# A nanobody against a DUF4312 family protein

The surface this nanobody covers is a largely hydrophobic patch where a helix lies beside a set of strands. It belongs to the target, a DUF4312 family protein from Clostridiaceae.

Target sequence: MNEELLKEKTLSLTISSEGKTMEELYNSILLKLRKEVYAKAGGYLIQMVPLSFVVKDYHTEEKIEKFLLLFLPKKRVKYFLTAEITVKVKILNSIR

Starting nanobody: EVQLVESGGGLVQAGGSLRLSCVASGITFGLFLMAWYRQPPGNERDWVATIMSRVTPYADSVKGRFTVSRDNAKNTLYLQMNSLEPEDTATYYCWDLFNGIWGQGTLVTVSS

A model of the two together, with the target as the first chain:
């Protein structure tokens, strides 16, 4: 195989997402990262290796649902994260 | 291949302390986005804490009692657990978000 079939790129991407649990937040961040890397790869993505993860913003929003307050008040929390993520990718270009 | 191995669990009296370790092997990418979860007996896994670069969110039930730290030279994530309560009894797992890998767990039992 020659060099035109296998290429490496380093990508830095800023990803923002939210979730009702930390697990939802992680999964949403990872899903968005994969989608953006795939869109920018310009070929078939073979490998993605994380190089850095830098938090730009993390915060929560809290609400108390009044309907449940009559019986059992419920605290609702939403988690927000904006991160700059750097990955190294290996890409297989198609043979034309 | 990447593996996560938890250790440091055991039996402790209420009010006591334990420090759990999670050693990552395989590659040293390794501690950017890691989490601690726990599974109480007969229940589902609950989130405990996450380390995200310099931000470490905690579940409300453990805030002020538990502290996450890391040693990148040893590829080890720590969970310092203080003021333990019987409700903290669970199998504790570390989780690597990027690779989607769980450790095998370490049992913590907090007696009355």
């Amino acid at each position: 195989m020659n060099e035109e079939l296998l290429k490496e790129k380093t990508l830095s991407l800023t990803i923002s997402s939210e979730g009702k649990t930390m697990e939802e937040l992680y999964n949403s961040i990872l899903l968005k990262l994969r989608k953006e890397v795939y869109a920018k790869a310009g070929g078939y993505l073979i490998q993605m290796v994380p190089l850095s993860f830098v938090v730009k913003d993390y915060h929560t929003e809290e609400k108390i649902e009044k309907f449940l307050l009559l019986f059992l008040p419920k605290k609702r929390v939403k988690y927000f994260l904006t991160a700059e993520i750097t990955v190294k990718v290996k890409i297989l270009n198609s043979i034309r | 291949e990447v593996q996560l191995v938890e250790s440091g669990g055991g039996l402790v009296q209420a009010g006591g302390s334990l420090r759990l370790s999670c050693v990552a092997s395989g590659i040293t990418f390794g501690l950017f986005l890691m989490a601690w979860y726990r599974q109480p007996p007969g229940n589902e896994r609950d989130w405990v804490a996450t380390i995200m670069s310099r931000v470490t969110p905690y579940a409300d039930s453990v805030k002020g009692r538990f502290t996450v730290s890391r040693d990148n030279a040893k590829n080890t994530l720590y969970l310092q657990m203080n003021s333990l309560e019987p409700e903290d009894t669970a199998t504790y797992y570390c989780w690597d978000l990027f690779n989607g890998i769980w450790g095998q767990g370490t049992l913590v039992t907090v007696s009355s």

Every complex described here is a computer model, and every binding outcome is a prediction drawn from it. Residues are numbered sequentially along each chain, without an antibody numbering scheme. Each variant is made from, and compared with, the best design so far, called the parent. All changes are in the binder.

## CDR2 and the target's strands

What does asparagine in place of Met52 do? This CDR2 methionine lies against the target's Met22, Tyr58 and Leu81. The variant is far less likely to bind, by the model, and has no reliable placement on the target. A short, polar amide is probably a poor filling for this greasy hollow.

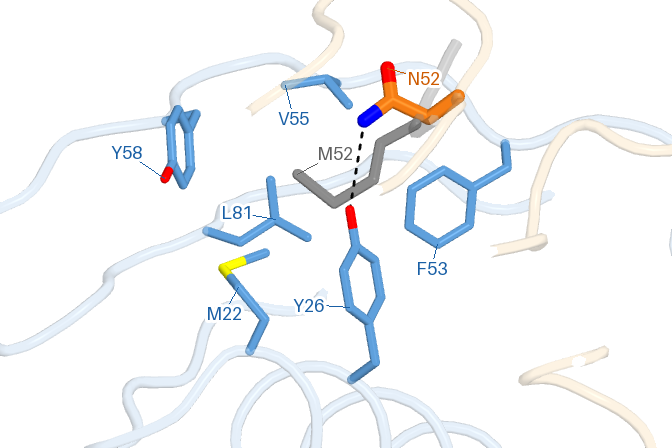
Asparagine in place of Met52 near the target's Met22, Tyr58 and Leu81, with the old side chain gray, the new one orange and target residues blue. Each close-up shows one of several predicted models, with close polar atoms joined by dashes; only those that persist from model to model count as bonds in the text.

What about tyrosine in place of Ser53, glutamate in place of Trp95 and tyrosine in place of Phe98? Ser53 in CDR2 grazes the target's Phe53 and Val55. In CDR3, Trp95 brushes the target's Tyr26, and Phe98 rests on its Leu30, Met48 and Pro50. The combination underperforms in silico, and the model finds no convincing complex. Extra bulk or polar groups in nonpolar surroundings could be responsible, but the changes cannot be separated.

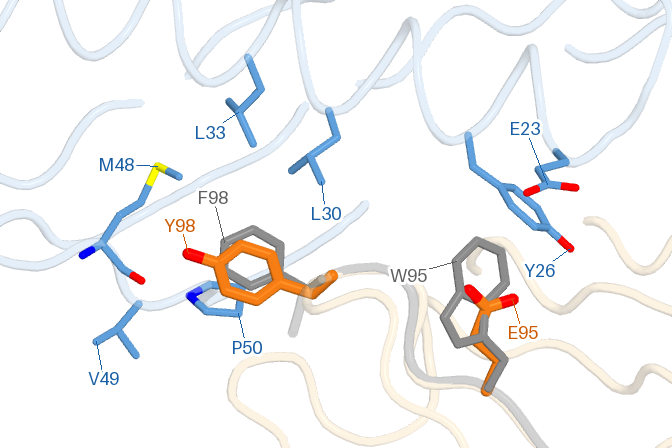
Tyrosine in place of Phe98 and glutamate in place of Trp95, overlaid on the parent's pose near the target's Tyr26, Leu30 and Pro50.

How does aspartate in place of Ser53 fare? The serine makes only glancing contact with the target's Phe53 and Val55. This change is predicted to strengthen binding greatly, and the variant becomes the parent. Asp53 settles against the target's Val54 and Val55 and hydrogen-bonds to the Val55 backbone. Its carboxylate likely reaches a backbone NH that serine does not, anchoring the loop to the strand. Elsewhere, the binder's Phe29 gains the target's Val49, and Phe98 trades the target's Met48 for Phe53.

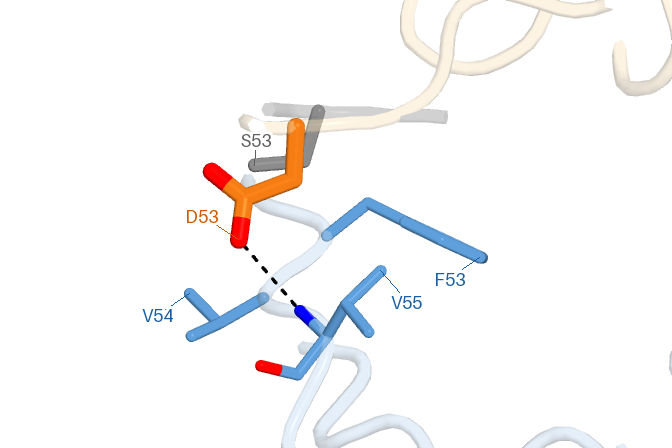
Aspartate in place of Ser53 beside the target's Phe53, Val54 and Val55.

What follows from valine in place of both Phe29 and Asp53? Phe29 in CDR1 covers the target's Val49 and Pro50, while Asp53 holds the backbone of its Val55. Predicted binding weakens sharply, and no dependable pose emerges. Valine's side chain cannot hydrogen-bond, which may cost the anchor, though the smaller residue at 29 could also contribute.

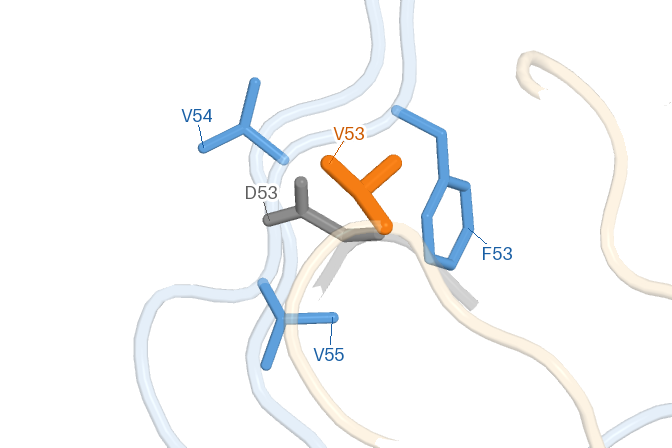
Valine in place of Asp53, overlaid on the parent's pose by the target's Phe53, Val54 and Val55.

And valine in place of Asp53 together with asparagine in place of Trp95? Besides the aspartate's strand contact, this involves a tryptophan that now leans on the target's Tyr26. The variant underperforms badly in silico, with no trustworthy arrangement of the chains. Valine at 53 is common to this variant and the previous one, which casts suspicion on it without isolating it.

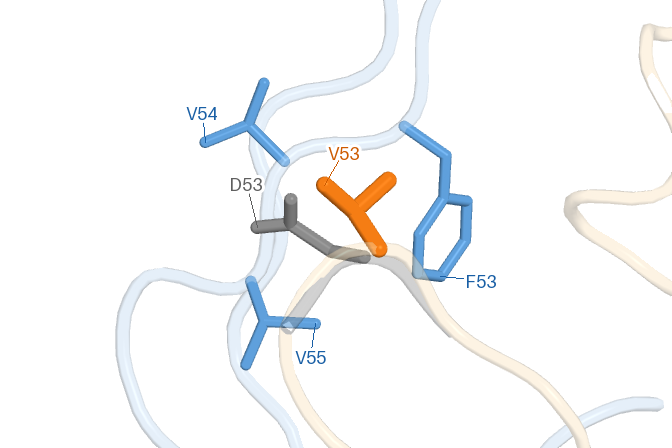
Valine in place of Asp53 next to the target's Phe53, Val54 and Val55.

## Between the helix and the strands

What happens with asparagine in place of Phe32 and tyrosine in place of Met52? Phe32 in CDR1 spans the target's strand from Pro50 to Phe53, and Met52 now meets its Val55, Tyr58 and Leu81. By the model, the variant is about as likely to bind as the parent, which stays.

The binder shifts, however. Asn32 only skims the target's Phe53, while Tyr52 reaches its Met22, Leu25, Tyr26, Phe53 and Leu81. The binder's Ile27 and Phe29 pick up strand contacts, and its Asp60 loses a salt bridge to the target's Lys75. Gains around the new ring may offset the losses.

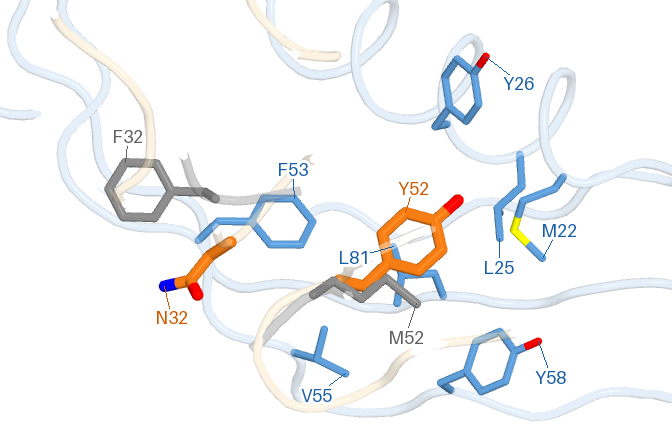
Tyrosine in place of Met52 and asparagine in place of Phe32, with the target's Met22, Tyr26, Phe53 and Leu81.

What comes of serine in place of Phe29 and lysine in place of Phe98? The first ring touches the target's Val49 and Pro50, the second its Pro50 and Phe53. The pair is predicted to weaken binding severely. Ser29 hardly reaches the strand, Lys98 keeps only Pro50, and the binder's Asp53 loses its backbone hydrogen bond. A charged lysine plausibly suits this nonpolar spot poorly, although both rings disappear at once.

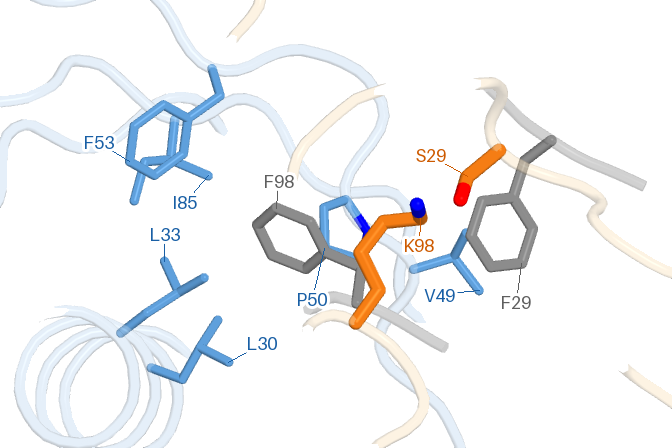
Lysine in place of Phe98 and serine in place of Phe29 near the target's Val49, Pro50 and Phe53.

How does the model treat histidine in place of Thr50, tyrosine in place of Asp53 and glutamate in place of Leu97? Thr50 in CDR2 contacts the target's Met22 and hydrogen-bonds to its Tyr26. Asp53 grips the strand, and Leu97 in CDR3 also lies on Tyr26. Binding becomes much less likely, by the model, and the binder's position is uncertain. Crowding at 50, loss of the carboxylate at 53 and new charge at 97 are all possible causes.

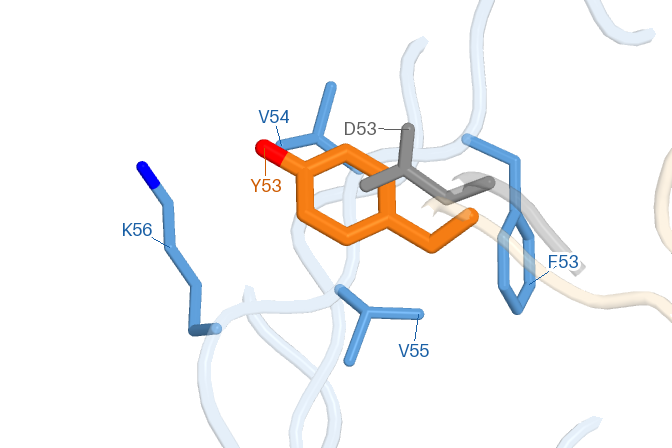
Tyrosine in place of Asp53, overlaid on the parent's pose along the target's Phe53 to Lys56.

What is the effect of serine in place of Arg54 and phenylalanine in place of Leu97? In the parent, Arg54 of CDR2 hydrogen-bonds to the backbone of the target's Val55, and Leu97 touches its Tyr26. Performance in silico is essentially unchanged, so neither change is kept. Ser54 makes no lasting contact, while Phe97 extends across the target's Tyr26 and Leu30. A loss and a gain may cancel, or both may be minor.

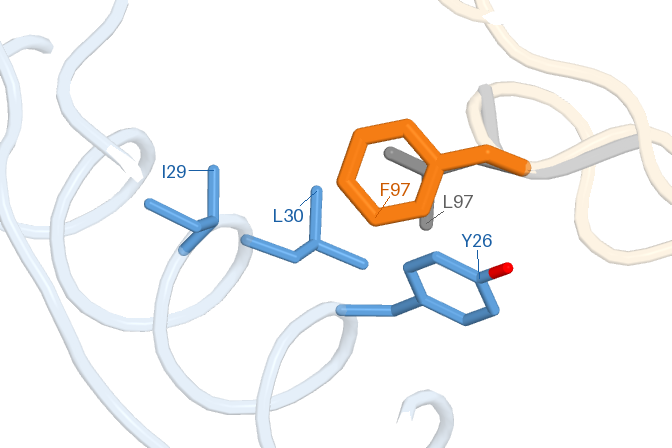
Phenylalanine in place of Leu97 by the target's Tyr26, Ile29 and Leu30.

What if CDR2 takes histidine in place of Met52 and methionine in place of both Asp53 and Pro57? Met52 sits among the target's Val55, Tyr58 and Leu81, Asp53 binds the strand backbone, and Pro57 rests against the target's Tyr58. The model makes this variant far less likely to bind and cannot place it with confidence. A more polar residue at 52, a missing carboxylate and a loop freed from proline's constraint could each play a part.

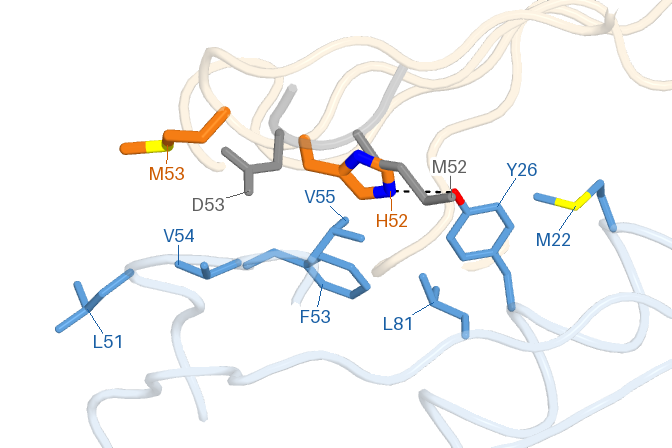
Histidine in place of Met52 and methionine in place of Asp53, near the target's Phe53, Val54, Val55 and Leu81.

## The target's aromatic side chains

How does arginine in place of both Leu33 and Pro57 turn out? The binder's Leu33, in CDR1, touches the target's Tyr26 and Phe53, and Pro57 touches its Tyr58. A steep drop in binding is predicted, and no credible complex forms in the model. Arginine can stack on aromatic rings, but these sites may lack the room or the water its long, charged side chain needs.

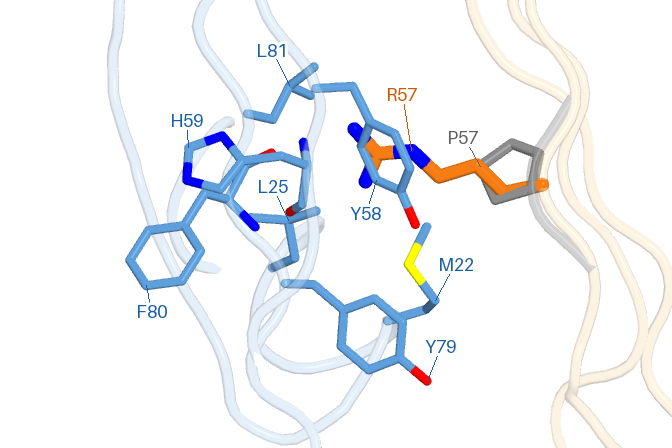
Arginine in place of Pro57, overlaid on the parent's pose near the target's Met22, Tyr58 and Tyr79.

What does arginine in place of Leu33 do alone? The binder's leucine again starts out against the target's Tyr26 and Phe53. The variant falls far below the parent in silico, once more without a reliable pose. This change is therefore enough for a large loss, probably because it buries a charge. The effect of arginine at 57 remains unknown.

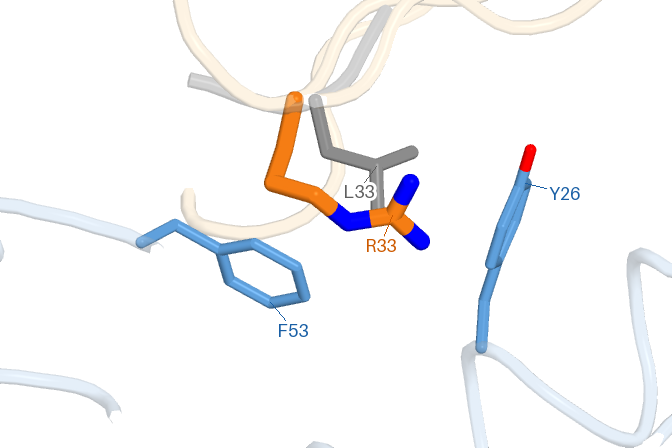
Arginine in place of Leu33 beside the target's Tyr26 and Phe53.

And glutamine in place of Leu33? This puts a neutral amide where the leucine meets the target's Tyr26 and Phe53. It is predicted to weaken binding greatly. Gln33 keeps no steady contact, and the binder's Phe32 slips off the target's Pro50 and Leu51, though Met52 gains the target's Tyr26. Charge is thus unlikely to be the whole explanation: the site appears to need a nonpolar side chain.

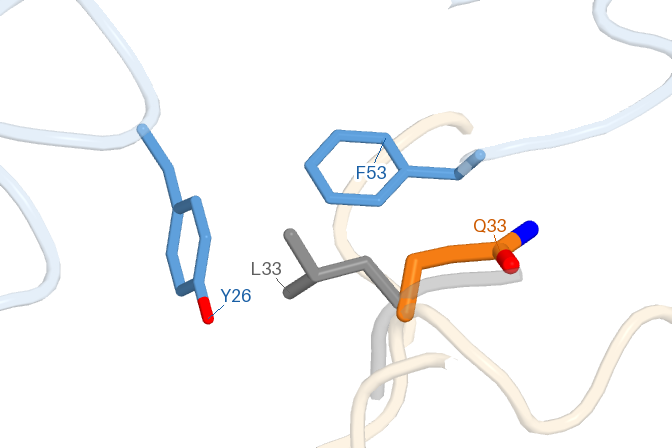
Glutamine in place of Leu33 beside the target's Tyr26 and Phe53.

## The Pro50 strand and the neighboring helix

What results from leucine in place of Phe32 and serine in place of Thr50? Phe32 lies along the target's Pro50 to Phe53, while Thr50 touches its Met22 and Tyr26 and hydrogen-bonds to the latter. The variant outperforms the parent in silico and replaces it. Leu32 covers the same stretch, Ser50 keeps just the hydrogen bond, and the binder's Met52 gains the target's Tyr26. Smaller side chains may let the surfaces settle together, but neither change can be credited alone.

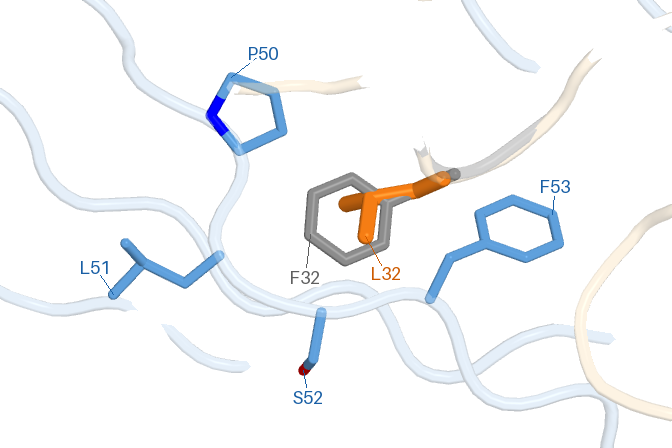
Leucine in place of Phe32 along the target's Pro50, Leu51, Ser52 and Phe53.

What about alanine in place of Gly30 and phenylalanine in place of Leu32? Gly30 in CDR1 has no stable contact with the target, and Leu32 runs along its Pro50 to Phe53. The result is less likely to bind, by the model. Ala30 stays clear of the target and Phe32 meets the same residues as leucine, while the binder's Phe29 loses the target's Val49 and Met52 gains its Met22. These contacts explain little. Leucine may fit better at 32, or the loop may need glycine's flexibility.

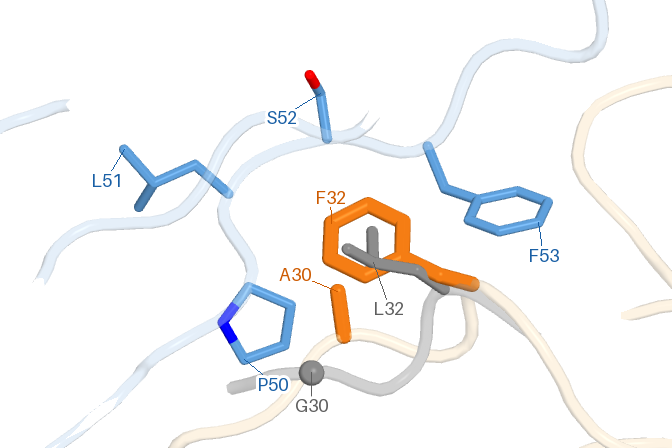
Phenylalanine in place of Leu32 and alanine in place of Gly30, by the target's Pro50 to Phe53.

How do serine in place of Phe29, phenylalanine in place of Leu97 and glutamine in place of Gly100 fare together? Phe29 contacts the target's Val49 and Pro50, Leu97 now contacts its Tyr26 and Leu30, and Gly100 in CDR3 makes no steady contact. The set is predicted to strengthen binding, and all three changes carry forward.

Ser29 retains the target's Pro50, Phe97 spreads over its Tyr26, Ile29 and Leu30, and Gln100 reaches Leu30. The binder's Met52 gains the target's Phe53, while Leu32 and Trp47 lose some contact. Wider coverage of the helix is a plausible reason, though phenylalanine at 97 brought no net gain alongside Ser54. The result also suggests that lysine at 98 was the larger problem in the earlier Ser29 variant.

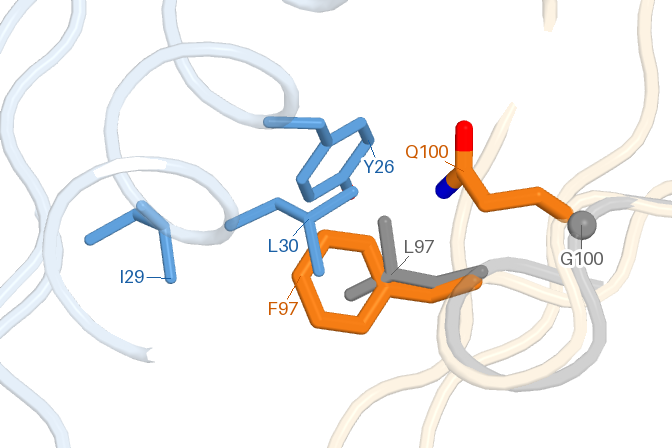
Phenylalanine in place of Leu97 and glutamine in place of Gly100, with the target's Tyr26, Ile29 and Leu30.

What happens with tyrosine in place of Leu32, glutamate in place of Asp53 and proline in place of Phe98? Leu32 touches the target's Pro50 and Ser52, Asp53 holds its Val54 and Val55, and Phe98 meets its Pro50, Phe53 and Ile85. The variant underperforms by a wide margin in silico. Tyr32 moves to the target's Ser52 and Phe53, Glu53 keeps the backbone bond but loses its packing against Val55, and Pro98 retains only Pro50. The binder's Met52 also loses much of its contact. The hydrogen bond evidently does not suffice, and lost hydrophobic packing is a likely cause.

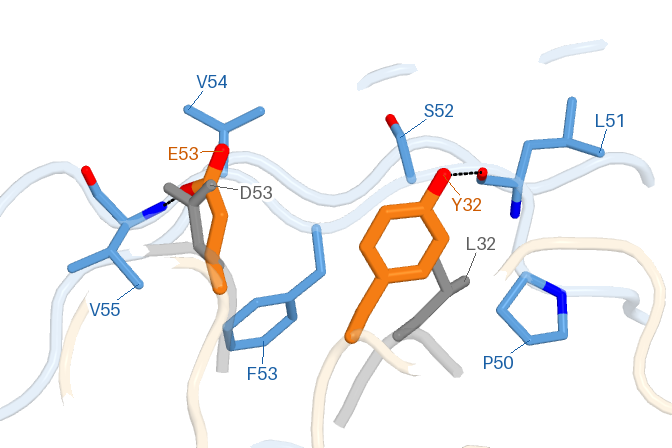
Tyrosine in place of Leu32 and glutamate in place of Asp53 along the target's Pro50 to Val55.

## What this target wants

The best design overall carries Ser29, Leu32, Ser50, Asp53, Phe97 and Gln100. By the model, it is far more likely to bind than the starting nanobody, and its interface is confidently predicted.

Final nanobody: EVQLVESGGGLVQAGGSLRLSCVASGITSGLLLMAWYRQPPGNERDWVASIMDRVTPYADSVKGRFTVSRDNAKNTLYLQMNSLEPEDTATYYCWDFFNQIWGQGTLVTVSS

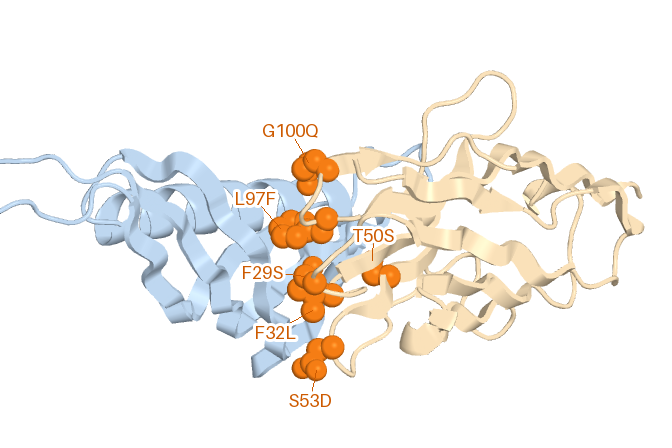
The whole final complex, with the target pale blue, the binder pale orange and the side chains that differ from the start as orange spheres.

The predictions favor a hydrophobic center with well-placed hydrogen bonds. Single changes give the firmest evidence: aspartate at binder position 53 to meet the backbone of the target's Val55, leucine at 33 against its Tyr26 and Phe53, and methionine at 52 in the hollow by its Leu81. Tyrosine at 52 is tolerated in one shifted pose.

Combined changes give softer support to leucine at binder position 32 along the strand, a small hydroxyl side chain at 50 for the target's Tyr26, and phenylalanine at 97 with glutamine at 100 over the helix. They also favor keeping phenylalanine at 98, whereas position 29 can do without a ring.

The predictions argue against arginine or glutamine at 33 and asparagine at 52. Every variant that replaces the binder's Asp53 or Phe98 also fares worse in the model, though always alongside other changes.